Scientist: One lysine stands out on this target, a DUF3489 domain-containing protein: it projects from a strand into a cluster of the antibody's acidic side chains.

The target sequence is: MTQDTPSKRRPRRMAREPQPEGAVAAPAKEPSHLDQLQDLLSRQGGATIADMVAATGWQQHSVRGAMAGALKKKRGLVITSDKIDGLRRYRASLPS

The starting antibody Fv is: VH: EVKLEESGGGLVQPGGSMKLSCAASGFFERLDEVDWVRQSPEKGLEWVAEIDFNGKSGAIHYAESVKGRFTVSRDDSKSSVYLQMNSLRAEDTGIYYCSGNDGEYWGQGTLVTVSA VL: QVVLTQSPGIMSASPGEKVTITCSASSSLSNMYWFQQKPGTSPKLWIYSTSYLASGVPARFRGSGSGTSYSLTISRMEAEDAATYYCQQLSSYPYTFGGGTKLEIK

Predicted starting complex, target first:
Amino acid sequence: MTQDTPSKRRPRRMAREPQPEGAVAAPAKEPSHLDQLQDLLSRQGGATIADMVAATGWQQHSVRGAMAGALKKKRGLVITSDKIDGLRRYRASLPS
Amino acid sequence: EVKLEESGGGLVQPGGSMKLSCAASGFFERLDEVDWVRQSPEKGLEWVAEIDFNGKSGAIHYAESVKGRFTVSRDDSKSSVYLQMNSLRAEDTGIYYCSGNDGEYWGQGTLVTVSA
Amino acid sequence: QVVLTQSPGIMSASPGEKVTITCSASSSLSNMYWFQQKPGTSPKLWIYSTSYLASGVPARFRGSGSGTSYSLTISRMEAEDAATYYCQQLSSYPYTFGGGTKLEIK
């Protein structure tokens, strides 16, 4: 169990191995990529789909899914966009 | 899964009118924009018009060759976008596609033939 | 409006050959989009924003370019890559397409 304080001693990696060989706890933790997307979208210039793909390594459809789903519905972000020079830039803010 | 489907094509005489529909299955509110694109053997792919659902109130843009003759509209209650085509010319003949989000989604196309 | 000129119009390649298709613009652009189309089907987004592969596109494809010169490259031709490829610019209205490049397998 990992808590917010500095991590406890690392558990031995016994039964495991790294990622696929690892009994690695849910290696694809979505929250860190969602944090990256939220950070990009919260910047003054916002982000293009390409920016978000580059930051996360996700495919285009996954980035769009995250904006329509987890970022909007779970994190409550208000996401807007407009086209500038043929590129759509997305921006997010919290309503508060 | 995003799915687009065009309908309304057919045969029409020069000077006639026709209205095409683009129906979106179950996710209309996730589209940022819809573009109409047509294709013919002579001209290949040709962008026709766009309606942008974001930014200022649904900005609409047209190719010069269709301005004043074609009108894009939307009906959110039917998850649909329309292309009203008036004063049709032989050069408007082609397969008409609706396309969403910079080409990420495409319908199957509907054939429009303008022939005397 | 921006005119896109694709070259070549038609080409053939043997399996394993490197293929390069070019798209030249009449004025400077920020990016380029590429579509693949096979007979009887709708176009599919293949490369967006110059160099990013759309979902499901094999890693042997690469997009590159800037300004007025853009290209789509296949590192090793496969039979399934035979199709017509179109470039499109989204930098300014109207969003023009190139004339297409028909790529055939030898």

Numbering runs sequentially along each chain, without an antibody scheme. What does the site look like?

Colleague: That lysine is target K83. With target R64 and R88, it forms a basic surface facing the heavy chain. The light chain meets a helical patch around target I49, A50, V53 and Q60, and the loop containing target D85 and G86. All structures and outcomes here are computed predictions, untested by experiment. Each design is built from and compared with the best so far, called the reference.

Scientist: What does the framework swap light-chain Y48W do?

Colleague: It gives a better predicted binder, which becomes the reference. Tyrosine rests against target I49 and Q60; tryptophan keeps both and adds A50 and V53. Its larger ring probably covers this mostly nonpolar patch more fully. The pose shifts too, costing some contacts, including the hydrogen bond from heavy-chain E104 to target Q60.

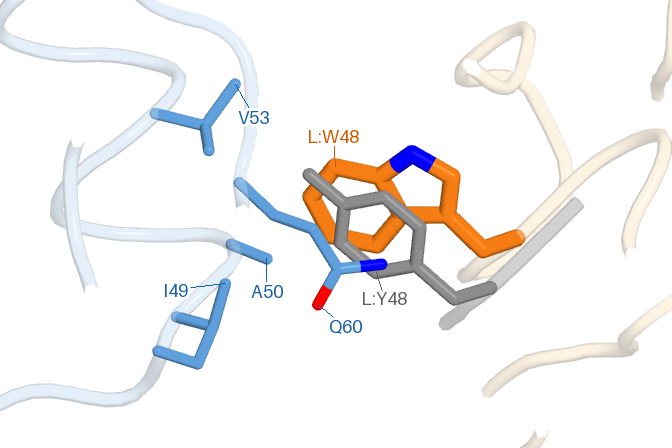
Light-chain Y48W beside target I49, A50, V53 and Q60, with the old side chain gray, the new one orange and target residues blue. The close-ups each come from a single predicted structure, whose polar contacts are dashed; the text goes by what most predictions agree on, which may be fewer bonds.

Scientist: What about heavy-chain K56L in CDR-H2 with light-chain Y52F in CDR-L2?

Colleague: Predicted binding is about the same, so the reference stays. Leucine remains against target D82, with a backbone hydrogen bond replacing lysine's salt bridge. Phenylalanine touches target A50 and A54 as well as V53, which tyrosine already meets. A loss and a gain may cancel, or neither may matter much.

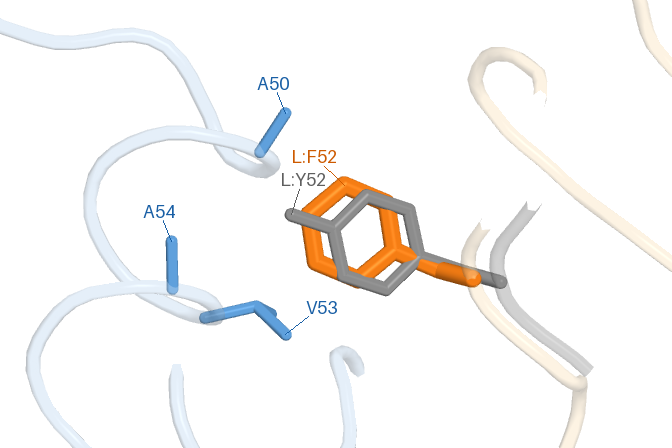
Light-chain Y52F beside target A50, V53 and A54.

Scientist: Suppose we combine heavy-chain R30G and E33G in CDR-H1 with light-chain Y95A in CDR-L3?

Colleague: That design is predicted to bind worse and is set aside. Heavy-chain position 33 loses its salt bridges to target K83 and R88, and position 30 leaves target G65. The light-chain alanine keeps neither tyrosine's hydrogen bond to target K83 nor its contact with G86. The pose shifts and picks up other contacts. Stripping partners from the basic surface is a plausible cause, though no swap is isolated.

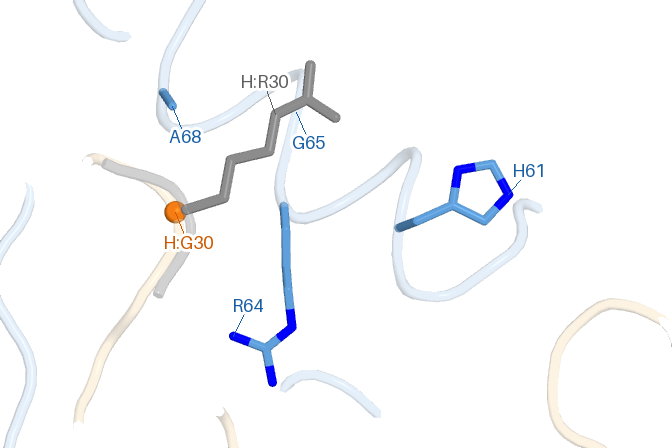
Heavy-chain R30G with target H61, R64, G65 and A68.

Scientist: And light-chain Y52F together with S92R and Y95W in CDR-L3?

Colleague: There is no real change in predicted binding, and none is kept. Phenylalanine adds target A50 to the V53 contact. Arginine finds no lasting partner where serine grazes target D85. Tryptophan stays against target G86 but gives up the hydrogen bond to K83, so that bond seems dispensable in this combination.

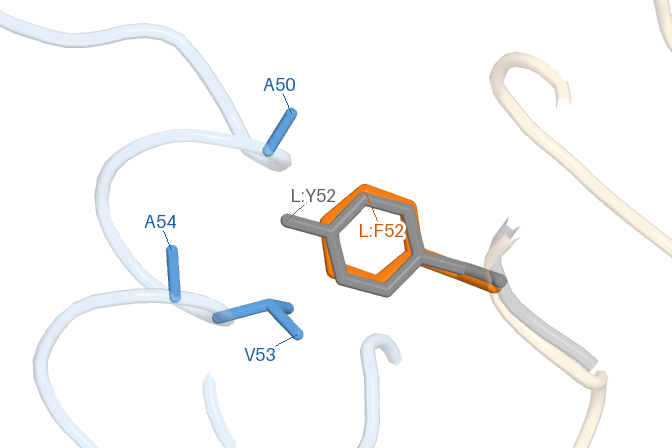
Light-chain Y52F near target A50, V53 and A54.

Scientist: How do heavy-chain N101G in CDR-H3 and light-chain L53H in CDR-L2 fare?

Colleague: The design is predicted to bind much like the reference, which remains. Glycine loses most of asparagine's contact with target R64, while histidine, like leucine, only brushes target Q59. Several salt bridges disappear, but heavy-chain D102 switches from target K83 to R64, so the charged network may partly compensate by rearranging.

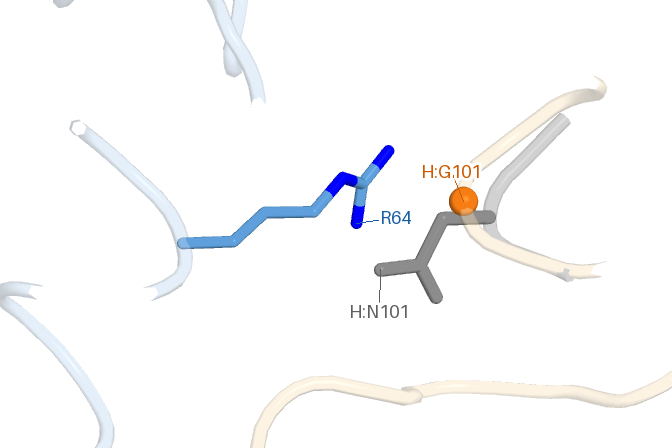
Heavy-chain N101G near target R64, with the old binder laid onto the new pose.

Scientist: What happens with heavy-chain E33D and light-chain S92P?

Colleague: The pair is predicted to bind better, and both swaps enter the reference. The shorter aspartate keeps the salt bridges to target K83 and R88, and proline, like serine, hardly meets target D85. The gains are nearby: heavy-chain D32 makes a backbone hydrogen bond to target R88, heavy-chain E50 settles against target K83, and light-chain S91 bonds to the backbone of target D85. A shorter acid may draw the surfaces together, or proline may steady its loop; their shares can't be separated.

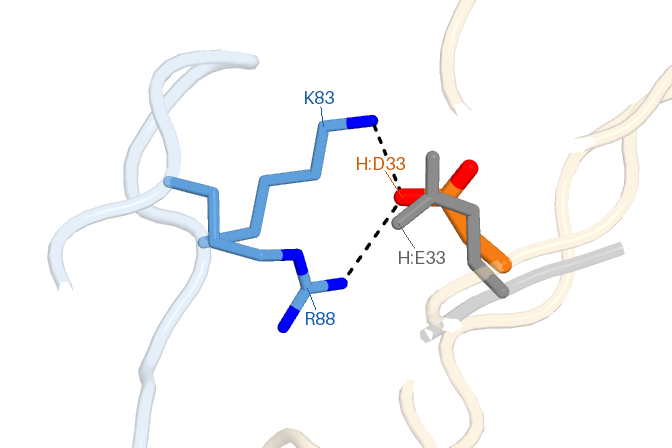
Heavy-chain E33D with target K83 and R88.

Scientist: What does heavy-chain D52Y in CDR-H2 do alone?

Colleague: It makes a far poorer predicted binder, so aspartate stays. Tyrosine lies against target R88 but cannot replace the salt bridge. Heavy-chain D32 also loses its hold on that arginine, and light-chain S91 loses its bond to target D85. This suggests that R88 needs a negative charge here, and that a bulky ring disturbs its other partners.

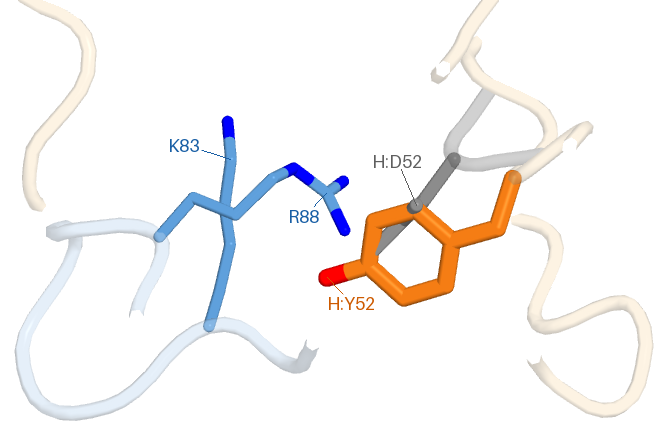
Heavy-chain D52Y with target K83 and R88.

Scientist: How about heavy-chain N101D with light-chain W48Y and S91R?

Colleague: This design is predicted to bind much worse, and the reference stands. Aspartate adds a salt bridge to asparagine's contact with target R64, and arginine forms one with target D85 in place of serine's hydrogen bond. However, tyrosine no longer reaches target V53, and light-chain Y93 comes away from target D85. Losing the tryptophan probably contributes, but may not explain so large a drop. New salt bridges are no guarantee of improvement.

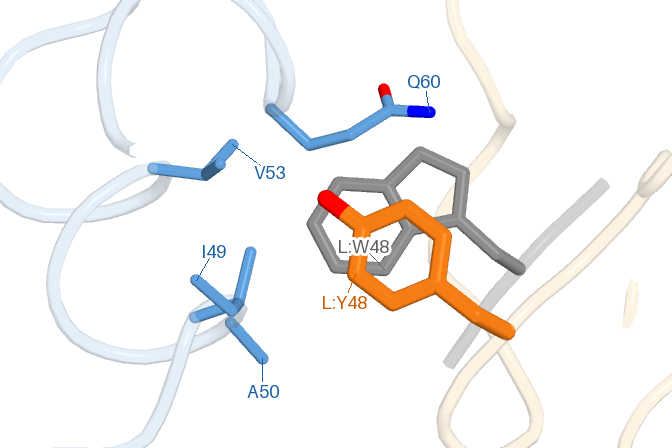
Light-chain W48Y beside target I49, A50, V53 and Q60.

Scientist: And light-chain N31R in CDR-L1?

Colleague: A better predicted binder results, and it becomes the reference. Asparagine has no stable contact, whereas arginine hydrogen-bonds to the backbone of target D85 and lies along L87. Its length probably lets it reach the target loop, offering both a hydrogen-bonding tip and surface for the leucine. That apparently outweighs a few contacts lost elsewhere.

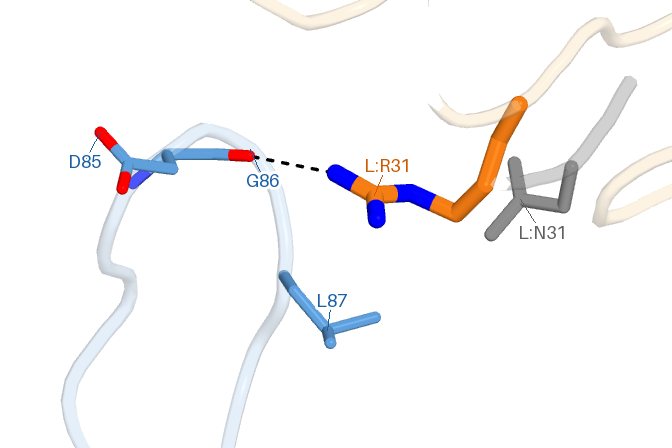
Light-chain N31R with target D85, G86 and L87.

Scientist: What comes of heavy-chain K56N?

Colleague: Predicted binding stays level, and the swap is not adopted. In this reference the lysine has no steady partner, and asparagine only skims target D82. A backbone hydrogen bond appears between heavy-chain G55 and target S81, without evident benefit.

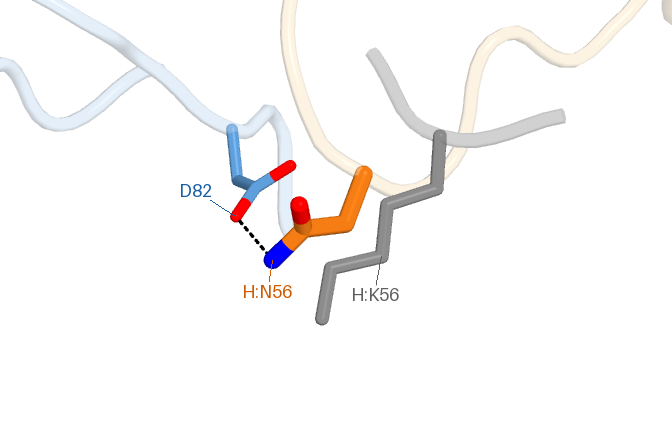
Heavy-chain K56N near target D82.

Scientist: Take heavy-chain R30I with light-chain L29R in CDR-L1 and S91G in CDR-L3. What then?

Colleague: Together they are predicted to bind better, and all three join the reference. Isoleucine rests on target R64, where the old arginine meets G65, and heavy-chain F27 gains contact with target A68. Light-chain position 29 has no steady target contact before or after, and glycine gives up serine's hydrogen bond to target D85. A closer fit of CDR-H1 along the helix could explain the gain, but no single swap can take the credit.

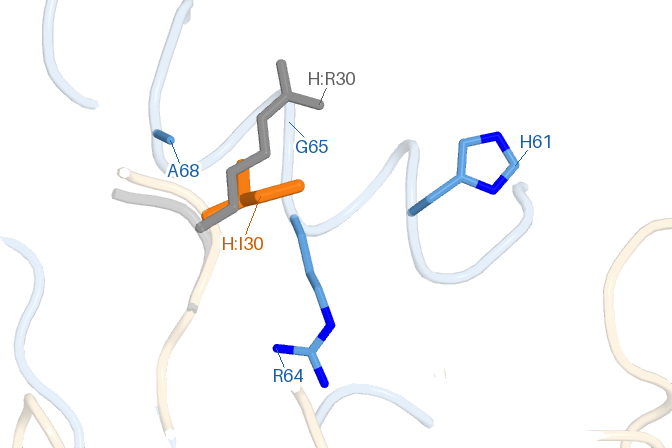
Heavy-chain R30I with target H61, R64, G65 and A68.

Scientist: What about heavy-chain I30Y and N101Q with light-chain R31K?

Colleague: That is a poorer predicted binder, so nothing carries forward. Tyrosine meets target A68 instead of R64, and heavy-chain F27 loses its place on that alanine. Glutamine preserves asparagine's contact with target R64. Lysine loses the bond to the backbone of target D85 and scarcely reaches L87, suggesting that positive charge alone cannot stand in for arginine. Either disruption could be responsible.

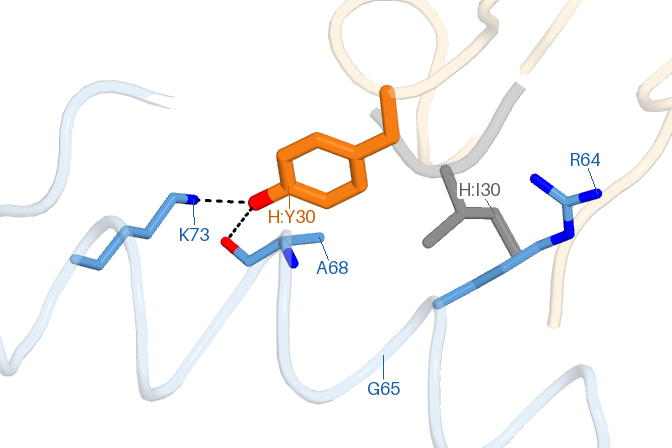
Heavy-chain I30Y with target R64, G65, A68 and K73.

Scientist: And heavy-chain I30V with light-chain L90H in CDR-L3?

Colleague: They are predicted to bind about as well as the reference, which is retained. Valine sits against target R64 as isoleucine does, so a smaller branched side chain seems sufficient. Histidine, like leucine, makes only glancing contact with target D85 and G86.

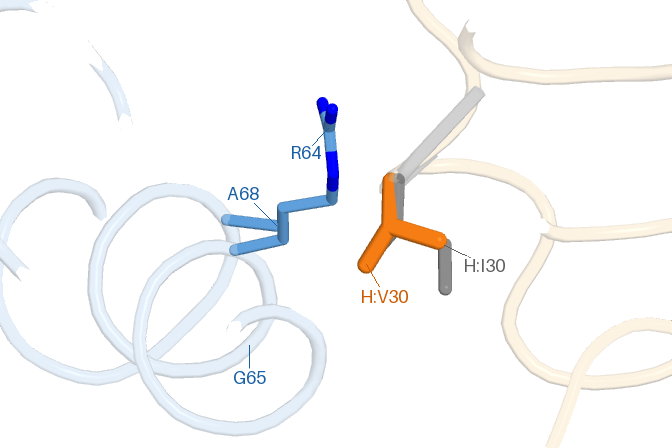
Heavy-chain I30V with target R64, G65 and A68.

Scientist: How does the design with light-chain R31Y and W48Y compare?

Colleague: It is predicted to bind worse and is dropped. Tyrosine at light-chain position 31 keeps target L87 but loses the bond to the D85 backbone. At position 48, it keeps target A50 and Q60 but releases I49 and V53. The pose shifts, and new contacts from heavy-chain E104 and light-chain L90 apparently fall short. Both swaps remove residues that help individually, so both may contribute.

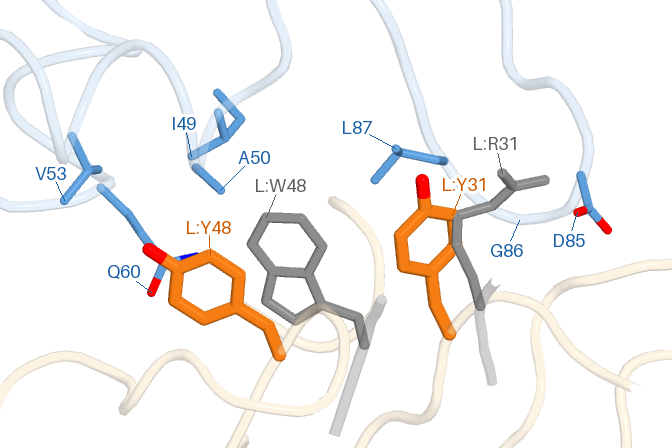
Light-chain W48Y and R31Y with target I49, A50, V53, Q60, D85, G86 and L87.

Scientist: What of heavy-chain E29L in CDR-H1, light-chain S55G in CDR-L2 and light-chain G91P?

Colleague: The combination is a poorer predicted binder, leaving the reference in place. Leucine loses glutamate's faint touch on target A68, and glycine loses serine's close contact and backbone hydrogen bond with target Q59. Proline presses on target G86 and L87, where the old glycine only grazes the loop, yet light-chain R31 loses its bond to target D85. Heavy-chain F27 and I30 lose their helix contacts, and heavy-chain D52 nears the like-charged target D82. The cost may be spread over several places.

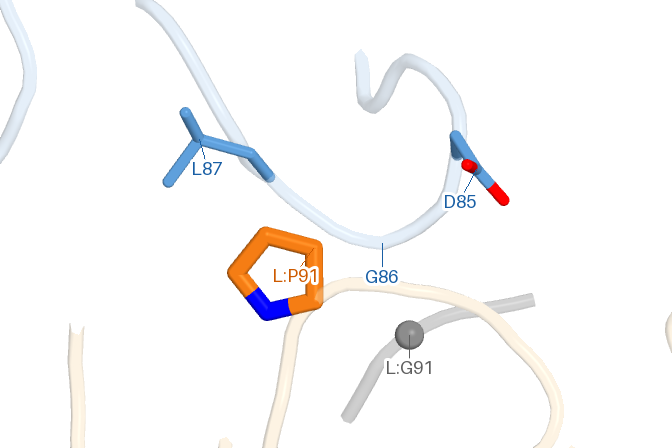
Light-chain G91P with target D85, G86 and L87.

Scientist: Suppose heavy-chain I30V comes with heavy-chain N54L in CDR-H2?

Colleague: Predicted binding is essentially unchanged, and neither is kept. Valine again preserves the contact with target R64. Asparagine brushes target S81 and R88, and leucine just S81, so heavy-chain position 54 looks peripheral.

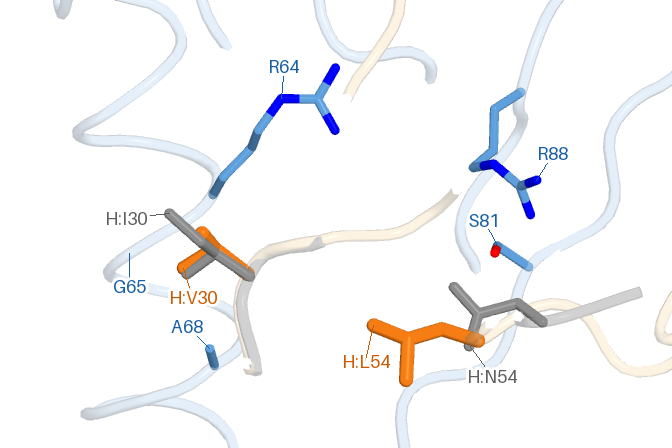
Heavy-chain I30V and N54L with target R64, G65, A68, S81 and R88.

Scientist: What does light-chain L90I do?

Colleague: It is predicted to bind neither better nor worse, so leucine stays. Isoleucine rests against target G86, which leucine only grazes, but that extra contact seems to count for little.

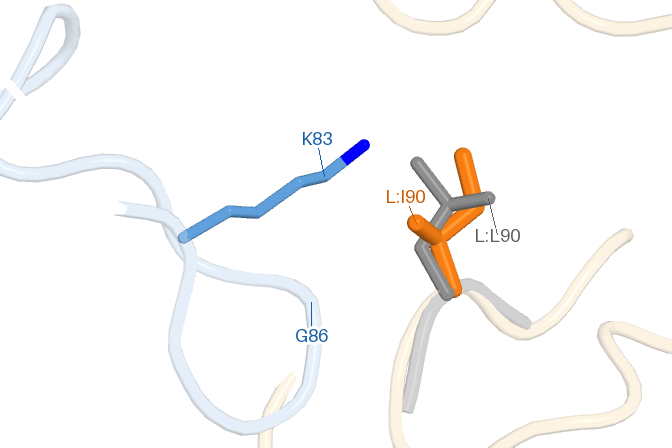
Light-chain L90I near target K83 and G86.

Scientist: Which design is best overall?

Colleague: The one carrying heavy-chain R30I and E33D with light-chain L29R, N31R, Y48W, S91G and S92P. It is predicted to bind far better than the start, and its interface is modelled with confidence.

Its sequence is: VH: EVKLEESGGGLVQPGGSMKLSCAASGFFEILDDVDWVRQSPEKGLEWVAEIDFNGKSGAIHYAESVKGRFTVSRDDSKSSVYLQMNSLRAEDTGIYYCSGNDGEYWGQGTLVTVSA VL: QVVLTQSPGIMSASPGEKVTITCSASSSRSRMYWFQQKPGTSPKLWIWSTSYLASGVPARFRGSGSGTSYSLTISRMEAEDAATYYCQQLGPYPYTFGGGTKLEIK

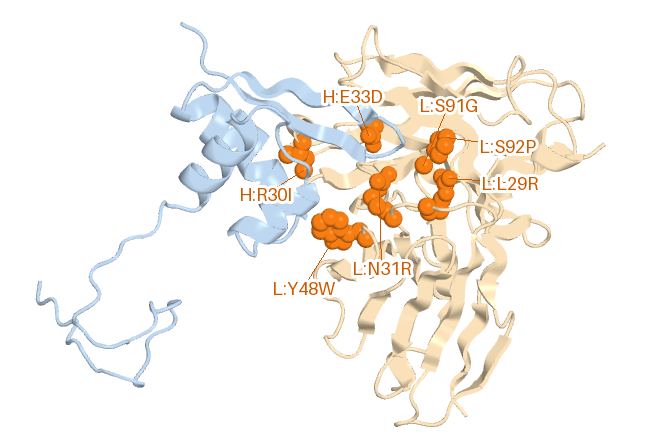
The whole final complex, with the target pale blue, the binder pale orange and side chains that differ from the start as orange spheres.

Scientist: So what does this target want from a binder?

Colleague: The predictions favor heavy-chain acids facing its basic surface: D33, E50 and D102 for target K83, D33 and D52 for target R88, and D32 and E104 for target R64. They favor tryptophan at light-chain position 48 over the nonpolar helical patch, with an aromatic neighbor at position 52, and arginine at light-chain position 31 to reach target D85 and L87.

With less certainty, since those swaps come in groups, they favor isoleucine or valine at heavy-chain position 30, leaving heavy-chain F27 on target A68, and light-chain S55 against target Q59. They argue against trading heavy-chain D52 for an uncharged ring, stripping the acid from heavy-chain position 33, or returning light-chain W48 to tyrosine. Extra contacts at the rim bring little predicted benefit, especially when these central ones are given up.